The binder covers a patch of the target made of a loop, the helices on either side of it, and the end of a helix from later in the chain. That target is the B5 domain of the phenylalanine--tRNA ligase beta subunit from Buchnera aphidicola subsp. Baizongia pistaciae, and the binder is an antibody Fv. All structures and binding effects here are computed predictions, not laboratory measurements.

Target: VIQKKIFVLKKTLHRYVNNIISDTLVVKYLLQLGYLVEKQKHCWLVIPPSWRFDIQIQEDVISDLVRVFGYHNIPA

Starting design: VH: EVQLVQSGAEVKKPGASVKVSCKASGYNFTDGVIHWVRQAPGQGLEWIGGINPDDGSTKYRRKFQGRVTMTADTSTSTVYMELSSLRSEDTAVYYCTRANPDEGDYGFAYWGQGTLVTVSS VL: DVQVTQSPSSLSASVGDRVTITCRSSQSINLNNPLNSLSWYLHKPGKAPQLLIYGVSNRASGVPDRFSGSGSGTDFTLTISSLQPEDFATYYCLQSLGGIGTFGQGTKVEIK

HC and LC mark the binder's heavy and light chains, each numbered sequentially. Every mutant is made from and compared with the baseline, the best design up to that point.

What does HC K59L + LC G99A do? HC K59, in CDR-H2, rests against target N19 and I20, while LC G99, in CDR-L3, grazes N19. The mutant ranks about the same, so the baseline stays. Its pose is too uncertain to show what the new side chains touch.

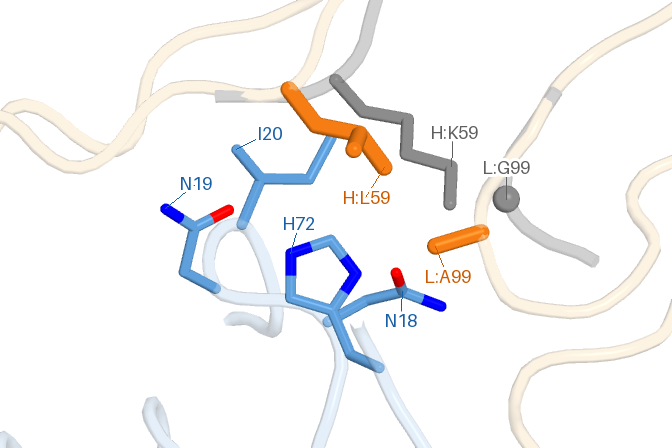
HC K59L + LC G99A near target N18, N19, I20 and H72, with old side chains gray, new ones orange and target residues blue. Dashes in these pictures mark polar contacts in a single prediction; the text goes by what most predictions agree on, which may be fewer bonds.

How does HC D54S + HC S57K + HC G104P fare? In CDR-H2, HC D54 brushes target K10 and HC S57 brushes target N19 and I20. HC G104, in CDR-H3, has no stable contact. This combination ranks worse and is dropped. Without a reliable pose, the cause stays open.

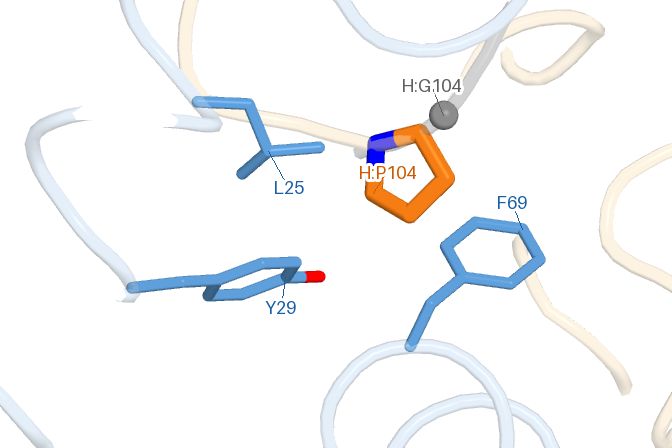
HC G104P near target L25, Y29 and F69, with the old binder overlaid on the new pose.

What comes of HC D105L + LC N33Y + LC P34V? HC D105, in CDR-H3, hydrogen-bonds to the side chain and backbone of target S22. In CDR-L1, LC N33 bonds to the backbone of target V68, and LC P34 sits against target L25, V68 and F69. The mutant ranks worse and is set aside. It cannot be placed with confidence, though losing hydrogen bonds and a loop-stiffening proline could contribute.

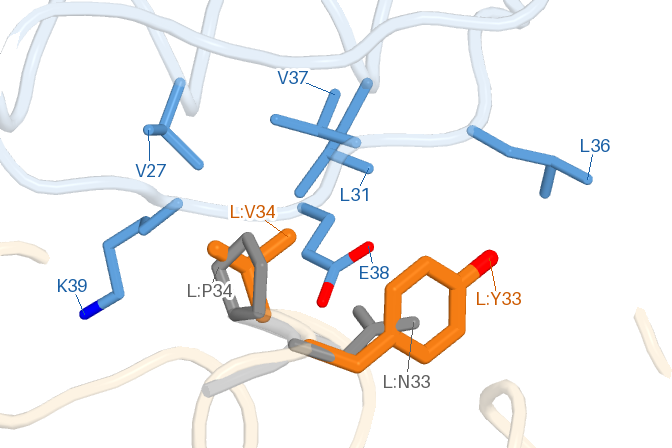
LC N33Y + LC P34V near target V27, L31, L36 and K39, with the old binder overlaid on the new pose.

Where does HC P101H + HC D105Y + LC G98I land? In CDR-H3, HC P101 leans on target T24 and HC D105 holds target S22, while the backbone of LC G98, in CDR-L3, bonds to target N19. It ranks about level with the baseline, which stands. No trustworthy pose emerges to explain the tie.

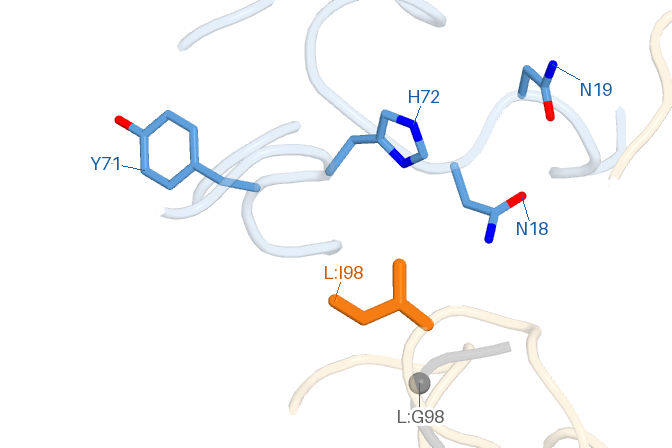
LC G98I near target N18, N19, Y71 and H72.

What happens with HC D55V + HC S57K? In CDR-H2, HC D55 lies against target H14, and HC S57 only skims target N19 and I20. The pair ranks far better and becomes the baseline. HC V55 nestles among target K10, K11 and H14, and HC K57 lies along target N19. In CDR-H1, HC D31 gains backbone hydrogen bonds to target T24 and no longer crowds the like charge of target D23. Valine plausibly suits the histidine ring and the lysines' hydrocarbon stems, covering them without burying a charge, but neither replacement is tested alone.

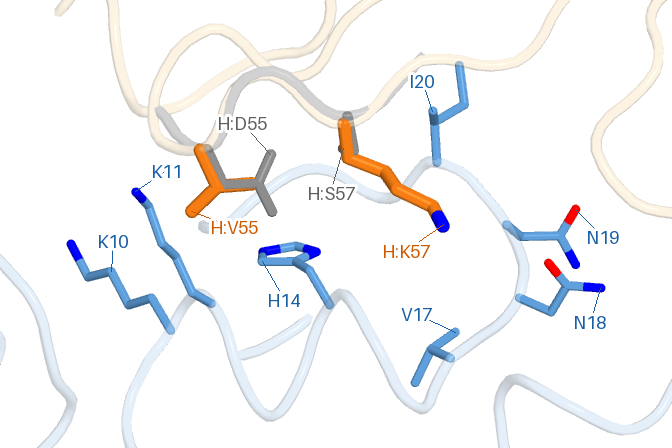
HC D55V + HC S57K near target K10, K11, H14 and N19.

What about HC N28T + HC G104P + LC L31P? These positions, in CDR-H1, CDR-H3 and CDR-L1, make no lasting contact with the target. The ranking is essentially unchanged, so the baseline holds. The new residues stay clear of the target too. HC K57 gains bonds to the target backbone while HC K59 loses one to target N19, shifts that may offset each other.

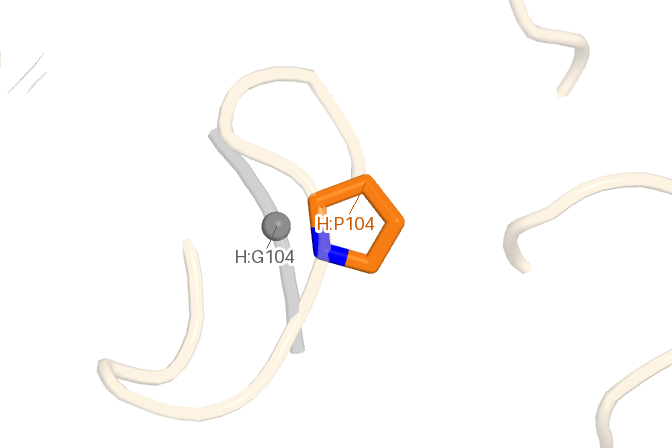
HC G104P, with no target residue near enough to draw.

How does HC N28T + HC I34M + HC D54S compare? The first two positions are in CDR-H1, out of regular contact. In the baseline, HC D54 forms a salt bridge with target K10 but also presses against the negatively charged target D23. This mutant ranks slightly better, and all three replacements carry forward. HC S54 hydrogen-bonds to target D23, HC K57 gains bonds to the backbones of target H14 and V17, and the other two new residues remain disengaged. Trading repulsion for a hydrogen bond may just outweigh the lost salt bridge, although HC D54S also appears in an earlier mutant that ranks worse.

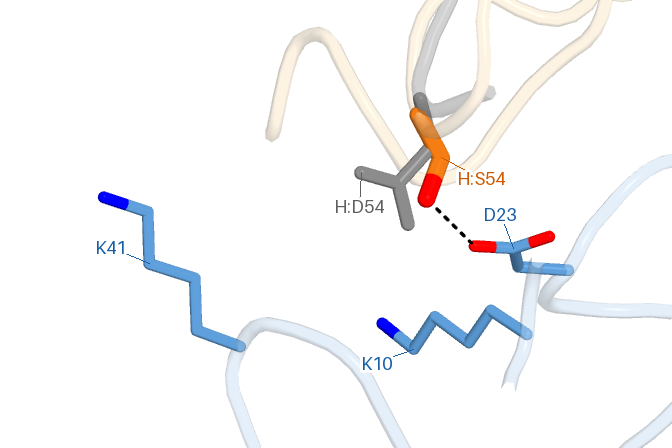
HC D54S near target K10, D23 and K41.

What is the effect of HC N100G + HC Y106D + LC L31P? In CDR-H3, HC Y106 just reaches target I20, while HC N100, like LC L31, has no consistent partner. The mutant ranks much like the baseline and is not kept. None of the new residues engages the target. Elsewhere, HC D31 gains a salt bridge to target K39 while HC V55 slips off target K11, among shifts that perhaps cancel out.

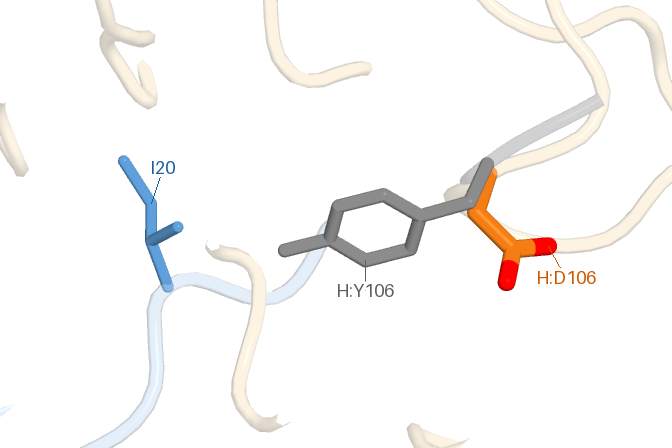
HC Y106D near target I20.

What follows from HC N52Y + HC T58I? In CDR-H2, HC N52 hydrogen-bonds to target H14, D23 and the backbone of I21, while HC T58 grazes target I20. The result ranks far worse and is discarded. HC Y52 still bonds to target D23 and lies against H14 and S22, but HC D31 loses its backbone bonds to target D23 and T24. The bulky ring may disturb a snug polar site, though HC I58, still just reaching target I20, could share the blame.

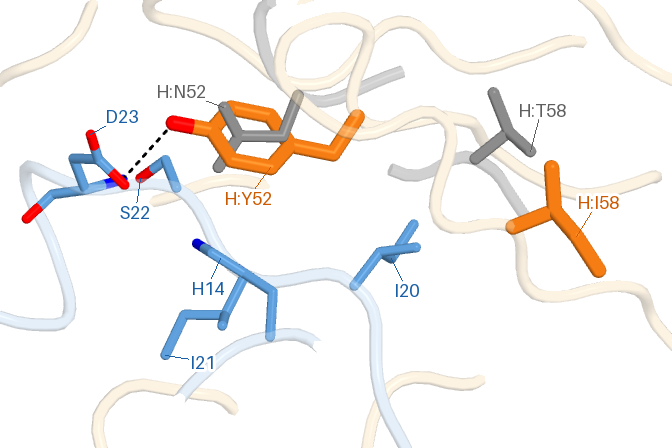
HC N52Y + HC T58I near target H14, I20, I21, S22 and D23.

What does HC I51W + HC T58I + LC N33L bring? Both CDR-H2 residues skim target I20, and LC N33 bonds to the backbone of target F69. Ranking far worse, this mutant is dropped. LC L33 rests on target V68, but its side chain cannot hydrogen-bond. HC W51 and HC I58 still only skim target I20, yet HC D31 loses its bonds to target T24 and again nears the charge of D23. Tryptophan's bulk may shift the heavy-chain loops, or the cause may be HC T58I, common to both steep falls.

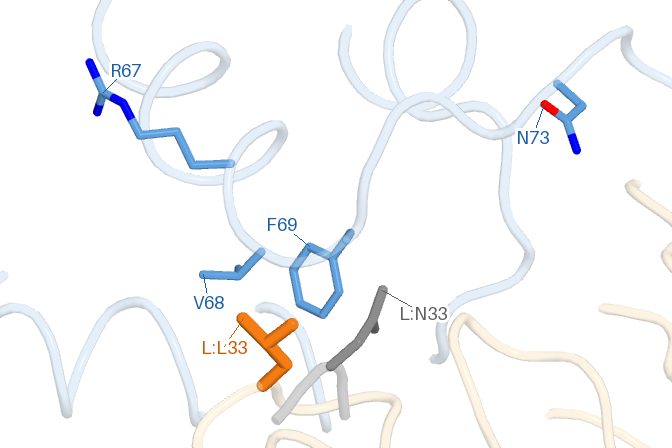
LC N33L near target R67, V68, F69 and N73.

How does HC G104P + LC G98N + LC G101R turn out? Of these glycines in CDR-H3 and CDR-L3, only LC G98 meets the target, lightly, at N19. The rank hardly moves, and the baseline remains. HC P104 settles on target T24, LC N98 bonds to target H72, and LC R101 brushes target N19 and I20. The added contacts bring no clear predicted gain.

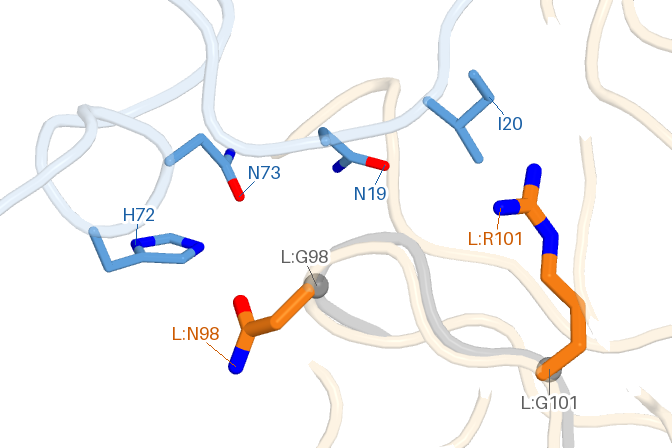
LC G98N + LC G101R near target N19, I20, H72 and N73.

Where does LC N33F + LC G98N stand? LC N33 holds the backbone of target F69, and LC G98 grazes target N19. The pair ranks roughly even with the baseline and is left behind. LC F33 only skims target R67, V68 and N73, while LC N98 hydrogen-bonds to N73. Those bonds may compensate for the ones that LC N33 and HC K57 no longer supply.

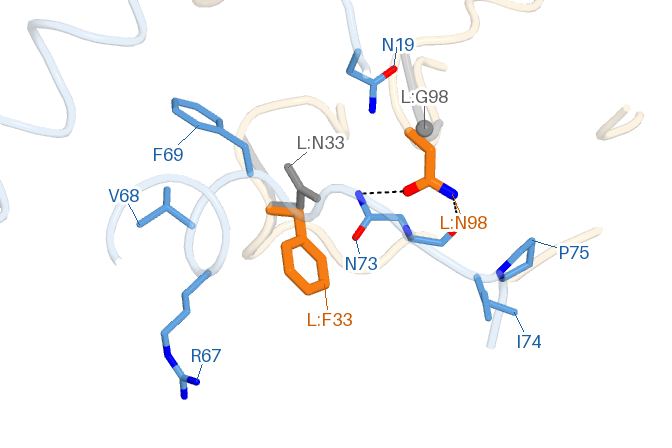
LC N33F + LC G98N near target N19, R67, V68, F69 and N73.

And HC G104P + LC N33F + LC G98N? The same light-chain residues, which meet target F69 and N19, change along with the unengaged HC G104. This mutant ranks worse, so the baseline stays. HC P104 lies on target L25, LC F33 on target G70 and N73, and LC N98 bonds to target N19. HC K57 trades its backbone bonds at target H14 and V17 for contacts with N18 and N19, suggesting a less favorable seating.

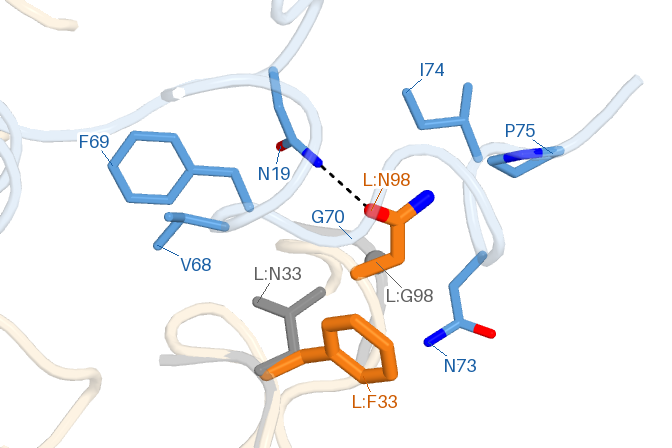
LC N33F + LC G98N near target N19, F69, G70 and N73.

What does HC E103Y + HC G104P + HC Y106D yield? Among these CDR-H3 residues, only HC Y106 touches the target, faintly, at I20. The mutant ranks better and becomes the baseline. HC P104 sits against both target T24 and L25, and HC D105 and LC L35 also close in on L25. Covering that leucine may explain the gain, but the proline brings no improvement in its other combinations. HC Y103 and HC D106, though out of contact, may help by shaping the loop.

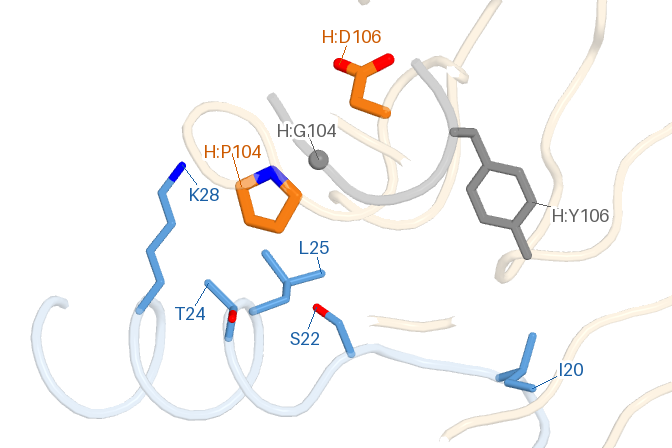
HC G104P + HC Y106D near target I20, S22, T24, L25 and K28.

Which design is best overall? This last mutant, carrying HC N28T + I34M + D54S + D55V + S57K + E103Y + G104P + Y106D and an unchanged light chain, ranks far better than the start and has a confidently predicted interface.

Final design: VH: EVQLVQSGAEVKKPGASVKVSCKASGYTFTDGVMHWVRQAPGQGLEWIGGINPSVGKTKYRRKFQGRVTMTADTSTSTVYMELSSLRSEDTAVYYCTRANPDYPDDGFAYWGQGTLVTVSS VL: DVQVTQSPSSLSASVGDRVTITCRSSQSINLNNPLNSLSWYLHKPGKAPQLLIYGVSNRASGVPDRFSGSGSGTDFTLTISSLQPEDFATYYCLQSLGGIGTFGQGTKVEIK

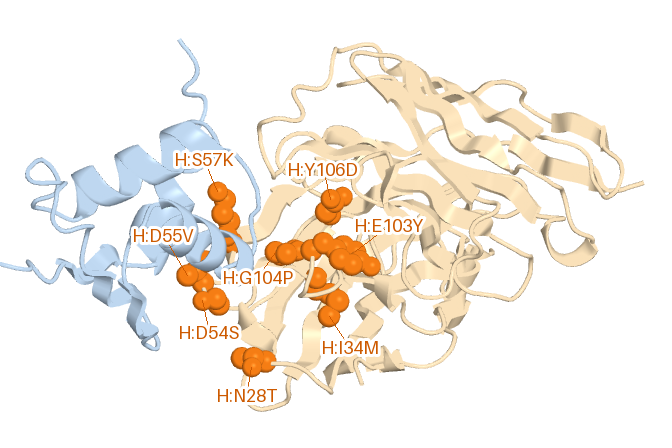
The final complex, with the target pale blue, the binder pale orange and side chains that differ from the start as orange spheres.

What does this target want from a binder? The predictions favor a closely fitted CDR-H2: a small hydrophobic residue at HC 55 against target K10, K11 and H14, paired with a long hydrogen-bond donor at HC 57 that reaches the target backbone. Around target D23 they favor compact, neutral polar residues at HC 52 and HC 54, with the backbone of HC D31 bonding to target D23 and T24.

Nonpolar cover comes from HC V33 over target I20 and I21, HC P104 on target L25, and LC P34 and LC L35 around target L25 and F69, while HC D105 hydrogen-bonds to target S22. The predictions argue against acidic side chains crowding target D23, and most strongly against combining a large aromatic at HC 51 or HC 52 with isoleucine at HC 58. No mutant with a large, less polar residue in place of LC N33 ranks better. Since every mutant combines replacements, these preferences remain inferences.